Varying a minibinder against a PqqD family protein

A leucine sits on one strand of the target, a PqqD family protein from Lachnospiraceae, with its oily side chain right beside a run of three acidic residues. An 84-residue minibinder is modelled against this site, meeting it mainly through its second and third helices.

Target sequence: MAVINNSKYIMLLRGNKGKGRGKEKMKKTEGYVVRRLEDEYLVLPSGRRTEEVNEVISLSETAGFIYMHAECAENVDELAQLVAEEYEIESAEVLEDVRNVVLILQKKGILL

Starting binder: QFKFEPGKEKTDEEIKELVDYLFEGILELVRRRASKAKKMSPEEMEERVRETLYEILKENNGQLSLNLAFLILGKVLKILVREN

A model of the two together, with the target as the first chain:
């Protein structure tokens, strides 16, 4: 995950060392609901959050699976195993992709 | 006539009225994009978009801003046309 010179990039990841580092259990942000539509998942604000959020987040089928099952895993490595089992792929081949999706979901604010 | 209160829970009938209002606001856009669907007629696509929008809005009991409701309509239309 490190990039060159890039103590900014490293610091972004390191400054958030506790957050989403793959060793902690992930949690979904409260106030969102998810609905599947065709091969995508729509993550929509609900309740009071509809007053704060004016955005509809659309996830691919795989990103939606990761989002929906994030709380079923104790960490990102275990989540990658769930993805691997669902799609019949080797866990090692998806781990980096799953980590990246988790980071994106965290950056979007729908995963903690 | 159409009165919209974003924080209020809405009955099924009020949600249907909300869907009608959203469609009226961008009807020509909906029709133009629906005509690009390859697997169904524009009329079938419009009905599918309307039904999908109703079900999504019902999940929030209609408690959302009009701006958010229009964004949802646009996203639903885009996805359904692309996939069909």

Each round makes one or more substitutions in the working design, the best-ranked binder so far. The structures and binding effects may be believable, but all are computed, not measured.

1. Problem: Binder Glu9, in a loop, has no steady target contact, while Leu68 in helix 3 rests against target Pro45 and Thr50. What do E9K and L68Q do together? Solution: Computed binding goes down sharply, and the starting design stays. No reliable pose emerges, and the effects of the two substitutions cannot be separated here.

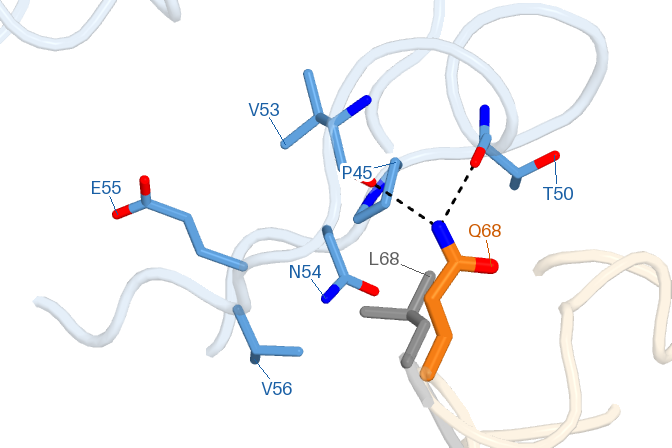
L68Q, with the old side chain gray, the new one orange, and target residues including Pro45, Thr50 and Val53 blue. In every panel, a dashed line is a polar contact in that particular model; a bond that most other predictions lack is treated as absent in the text.

2. Problem: Binder Glu55 in helix 2 only grazes target Arg35. How does E55I fare? Solution: The rank is essentially unchanged, and the substitution is not kept. Isoleucine also just brushes Arg35, which suggests that one marginal contact has replaced another.

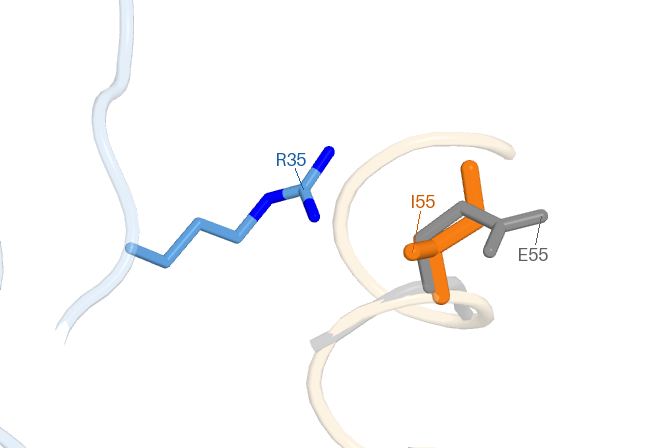
E55I beside target Arg35.

3. Problem: The backbone of binder loop residue Gln63 hydrogen-bonds to target Thr50, and Ile72 in helix 3 leans on target Leu44. What follows from Q63E and I72L? Solution: The pair is predicted to be tolerated, but is not adopted. Glu63 bonds to the backbone of target Gly47, and Leu72 lightly touches target Leu42, Leu44 and Val56. Small gains and losses may cancel.

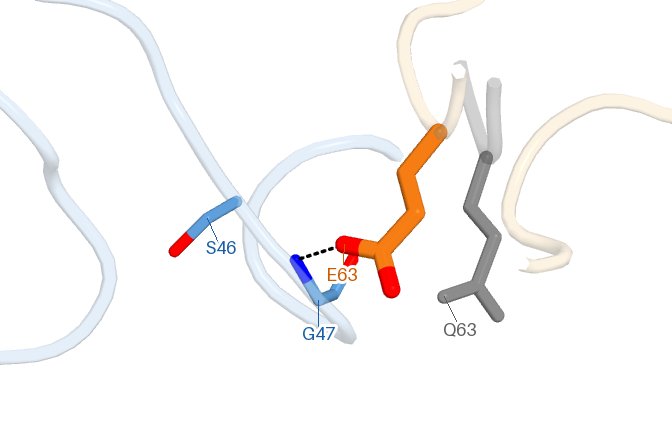
Q63E near target Ser46 and Gly47.

4. Problem: Binder Leu64, in the loop before helix 3, touches target Thr50, and Leu80 in that helix covers target Leu37 and Glu38. What is the effect of L64P with L80V? Solution: The variant ranks far lower and is dropped, with no dependable pose. Proline may constrain the loop, or the shorter valine may fall short of Leu37.

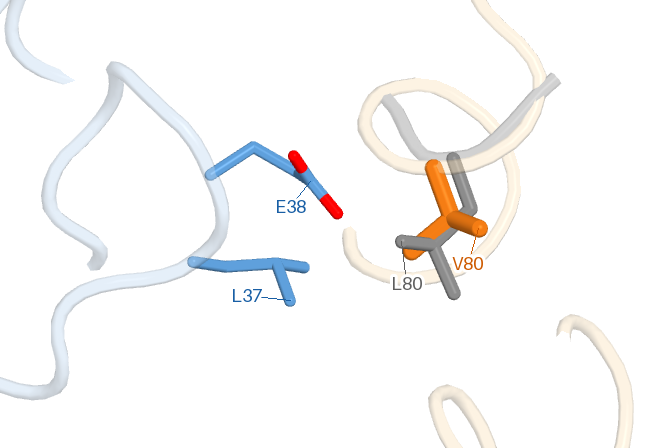
L80V with target Leu37 and Glu38.

5. Problem: Binder Arg82, near the end of helix 3, forms a salt bridge with target Glu40. What does R82K do? Solution: It is predicted to weaken binding greatly, so arginine stays. The complex can no longer be modelled with confidence. Since lysine keeps the charge, arginine's reach and broad hydrogen-bonding head probably matter.

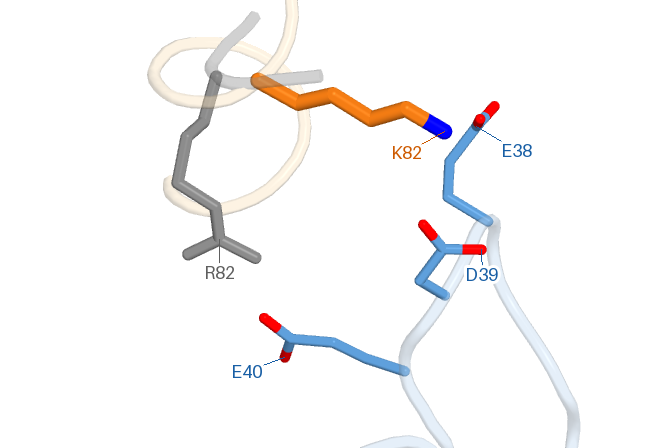
R82K laid onto the earlier pose, near target Glu38, Asp39 and Glu40.

6. Problem: Binder Leu68 lies against target Pro45 and Thr50. What does L68Q do alone? Solution: It is inferior by the score and is set aside. The binder's placement is uncertain, but in this setting glutamine seemingly fails to repay the lost leucine packing. The drop is smaller than in round 1, so E9K may have contributed there.

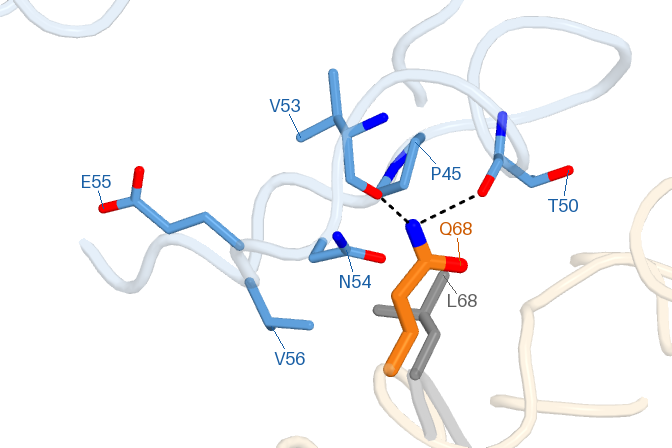
L68Q among target Pro45, Thr50 and Val53 through Val56.

7. Problem: Binder Glu83, at the end of helix 3, touches target Glu38 and lies close to target Asp39 and Glu40. How does E83N compare? Solution: Computed binding goes up by a large margin, and this becomes the working design. Asn83 keeps the Glu38 contact and hydrogen-bonds to Asp39, which also gains a salt bridge from binder Arg82. Taking a negative charge away from this acidic patch likely relieves repulsion.

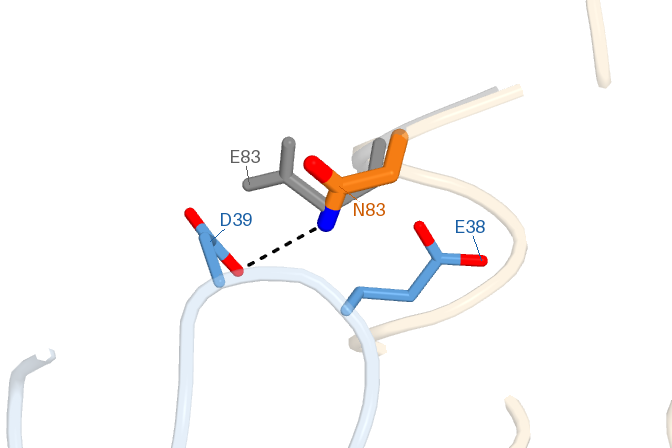
E83N beside target Glu38 and Asp39.

8. Problem: Binder Leu80 meets target Leu37 and Glu38, while Arg82 now pairs with target Asp39 and Glu40. What happens when L80R and R82L swap them? Solution: The swap is predicted to be very damaging and is discarded. It yields no trustworthy pose. Net charge is unchanged, so where the charged and nonpolar groups sit appears to count.

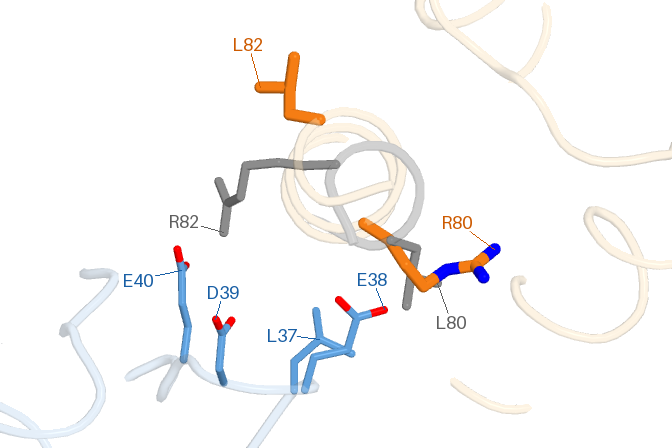
L80R and R82L with target Leu37 through Glu40.

9. Problem: What if L80R alone replaces the binder leucine that lies over target Leu37 and Glu38? Solution: This ranks far lower, and leucine remains. There is no convincing pose even with binder Arg82 intact. Despite the nearby acids, position 80 probably serves as a nonpolar partner for target Leu37.

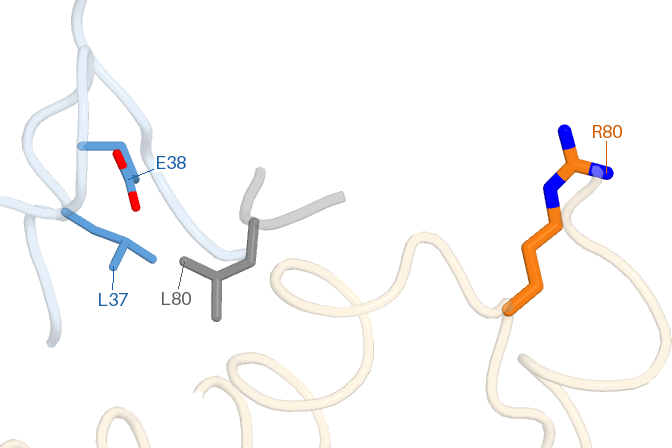
L80R laid onto the earlier pose, beside target Leu37 and Glu38.

10. Problem: Binder Leu64 contacts target Thr50, and Val76 in helix 3 sits against target Leu37. What do L64R and V76L bring? Solution: Computed binding falls steeply, and neither is kept. With no settled pose, the cause is unclear. A new charge in the loop or a differently shaped side chain at Leu37 could be responsible.

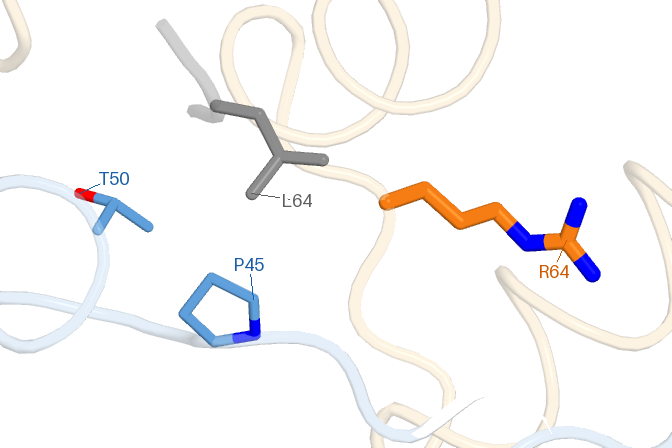
L64R laid onto the earlier pose, near target Pro45 and Thr50.

11. Problem: In binder helix 3, Leu71 skims target Asn54 and Val56, and Ile72 rests on target Leu44. How do L71Q and I72L fare? Solution: The pair is superior by the score and is carried forward. Gln71 hydrogen-bonds to the backbone of Asn54 and Val56, while Leu72 makes only light contacts. The new bonds are a plausible cause, since I72L was also in the neutral pair of round 3, but L71Q is not tested alone.

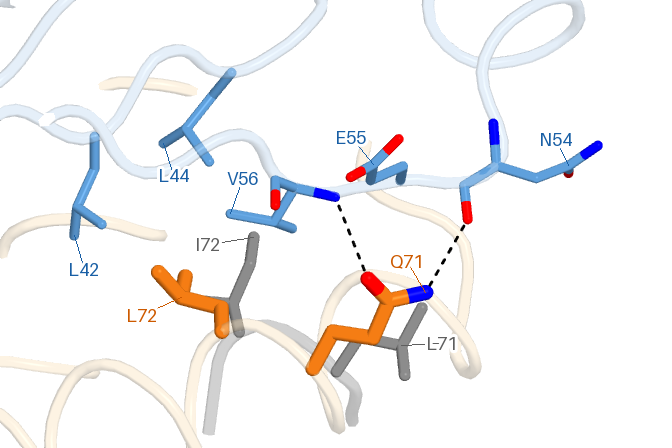
L71Q and I72L with target Leu42, Leu44 and Asn54 through Val56.

12. Problem: Binder Arg48 in helix 2 forms a salt bridge with target Glu38, and Gln71 bonds to the target backbone at Asn54 and Val56. What comes of R48V with Q71I? Solution: The variant is far inferior by the score and is dropped. Its pose is unreliable. Neither new side chain can make those polar contacts, and either loss could explain the result.

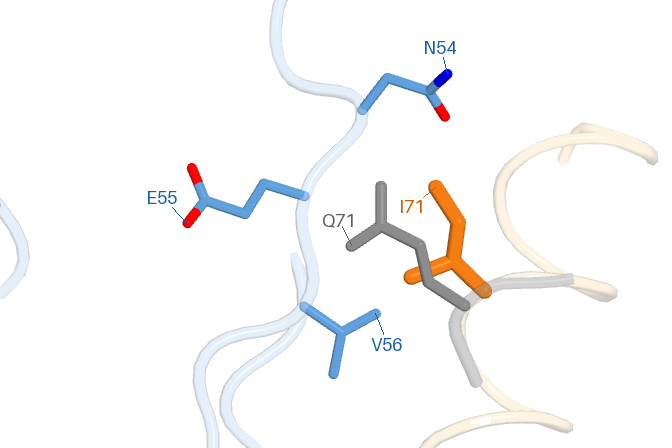
Q71I near target Asn54, Glu55 and Val56.

13. Problem: Binder Gln63 now hydrogen-bonds to the backbone of target Gly47. What does Q63G change? Solution: Computed binding holds about level, and the working design stands. Gly63 makes only glancing contact with target Pro45 and Thr50. As in round 3, the side chain here seems to matter little.

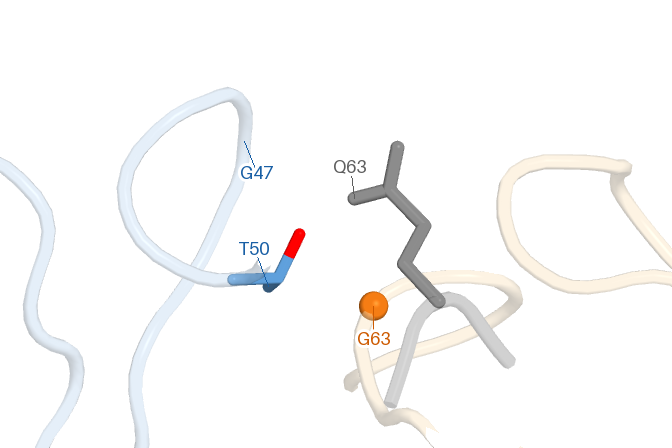
Q63G with target Gly47 and Thr50.

14. Problem: Binder Ile79 in helix 3 nestles against target Leu37, Glu38 and Glu40. What is the effect of I79W? Solution: Binding is predicted to weaken severely, so isoleucine stays. No credible complex results, possibly because tryptophan's large ring cannot fit between the binder helix and the target strand.

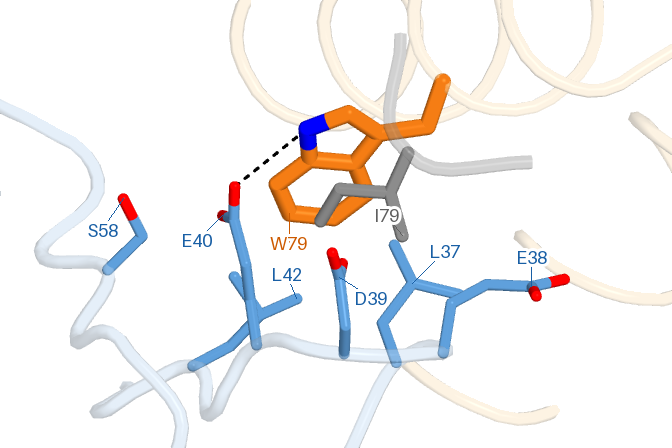
I79W among target Leu37 through Glu40, Leu42 and Ser58.

15. Problem: Binder Asn60 in helix 2 bonds to the backbone of target Pro45, and Val76 touches target Leu37. How do N60S and V76I compare? Solution: They rank about level with the working design and are not taken up. Ser60 loses the hydrogen bond, while Ile76 still meets Leu37. Isoleucine branches near the backbone as valine does, which may preserve the fit.

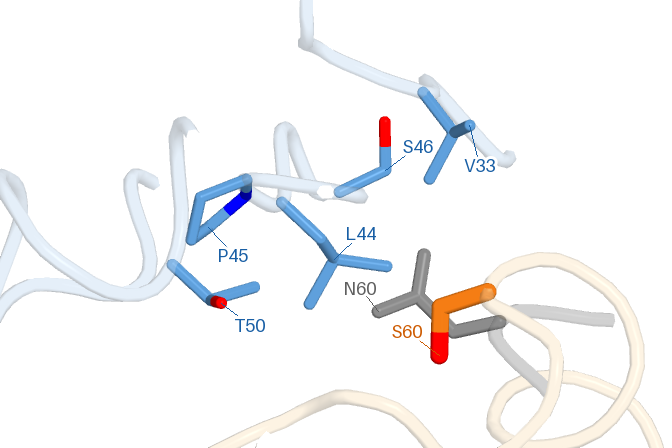
N60S near target Val33, Pro45 and Ser46.

16. Problem: Binder Leu68 now contacts target Pro45 and Asn54 through Val56, and Lys75 in helix 3 lies across target Leu42, Val56 and Ser58. What do L68Q and K75L do? Solution: The pair is predicted to be advantageous and joins the working design. Gln68 bonds to the backbone of target Thr50 and Val53, and Leu75 covers the same largely nonpolar patch as lysine did. Since L68Q ranked lower in round 6, its effect may depend on binder neighbours such as Gln71, or Leu75 may supply the gain.

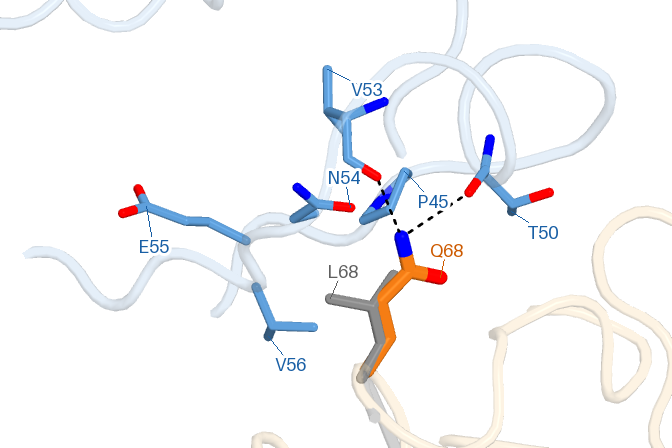
L68Q with target Pro45, Thr50 and Val53 through Val56.

17. Problem: Binder Val76 still sits against target Leu37. What happens with V76F? Solution: The variant ranks far lower, and valine is retained. The binder cannot be placed with confidence. Given that isoleucine was tolerated in round 15, an aromatic ring probably exceeds the available space.

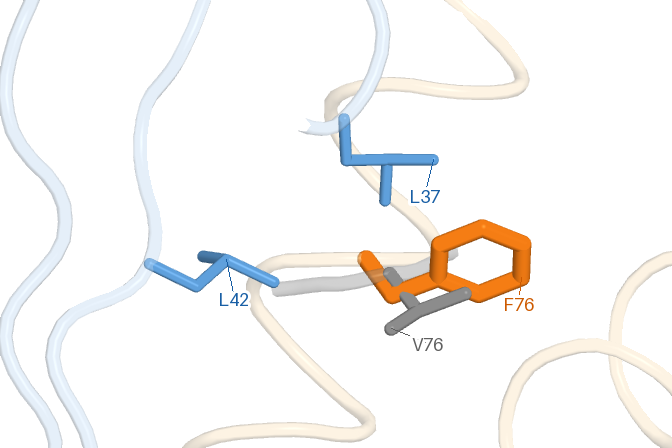
V76F laid onto the earlier pose, beside target Leu37 and Leu42.

18. Problem: Binder Gln68 bonds to the target backbone at Thr50 and Val53, and Asn83 bonds to target Asp39. What follows from Q68I and N83Y? Solution: Computed binding goes down, and the pair is left behind. Ile68 lies against target Pro45 and Asn54 through Val56 without the backbone bonds, while Tyr83 bonds to target Glu40 instead of Asp39. Either change could account for the drop.

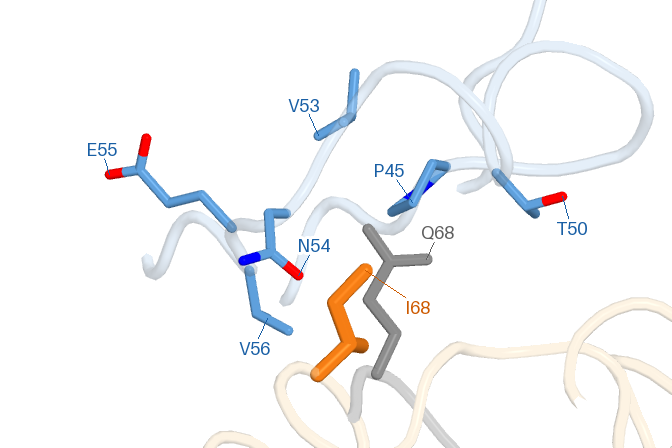
Q68I among target Pro45, Thr50 and Val53 through Val56.

19. Problem: Binder Glu59 in helix 2 forms a salt bridge with target Arg35, and Leu75 covers target Leu42, Val56 and Ser58. How do E59V and L75K fare? Solution: The rank hardly moves, and the working design is unchanged. Val59 rests on target Val33 and Arg35, while Lys75 keeps leucine's partners and bonds to the Val56 backbone. Unless the substitutions offset each other, this suggests that leucine at 75 is not essential to the gain in round 16.

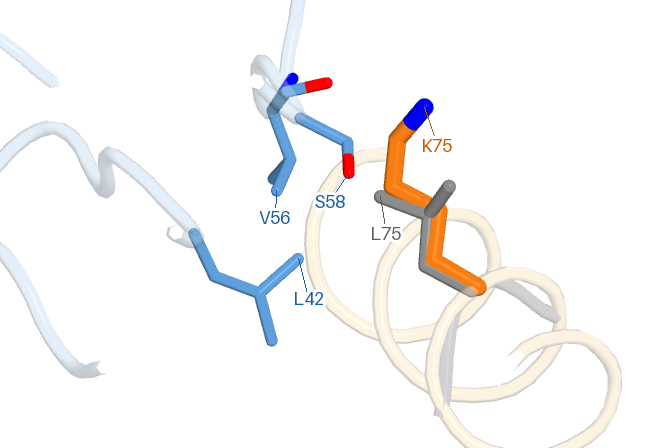
L75K with target Leu42, Val56 and Ser58.

The best design overall comes from round 16. It carries L68Q, L71Q, I72L, K75L and E83N, ranks far higher than the start, and has a confidently predicted interface.

Final binder: QFKFEPGKEKTDEEIKELVDYLFEGILELVRRRASKAKKMSPEEMEERVRETLYEILKENNGQLSLNQAFQLLGLVLKILVRNN

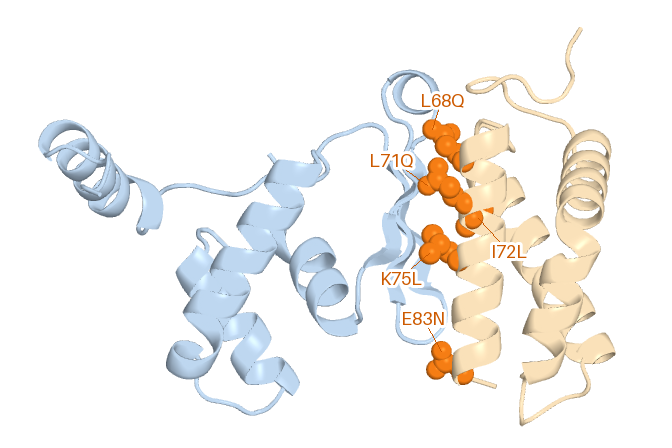
The whole final complex, with the target pale blue, the binder pale orange, and side chains that differ from the start as orange spheres.

Around target Leu37, the predictions favor aliphatic binder side chains of modest size: valine or isoleucine at 76, isoleucine at 79 and leucine at 80. At the adjoining acidic patch, Glu38 through Glu40, they favor arginine at binder position 82 and a neutral hydrogen-bonding residue such as asparagine at 83. Binder Arg48 also pairs with this patch, though its contribution is not isolated.

Along the target stretch from Thr50 to Val56, the favored design uses glutamines at 68 and 71 to reach the backbone, with Gln68 appearing in a higher-ranked design only once Gln71 is present. Binder positions 55 and 63 look permissive, as do 59, 60, 72 and 75 on the weaker evidence of paired substitutions. The predictions argue against aromatic bulk at 76 or 79, arginine at 80, lysine at 82 and a negative charge at 83.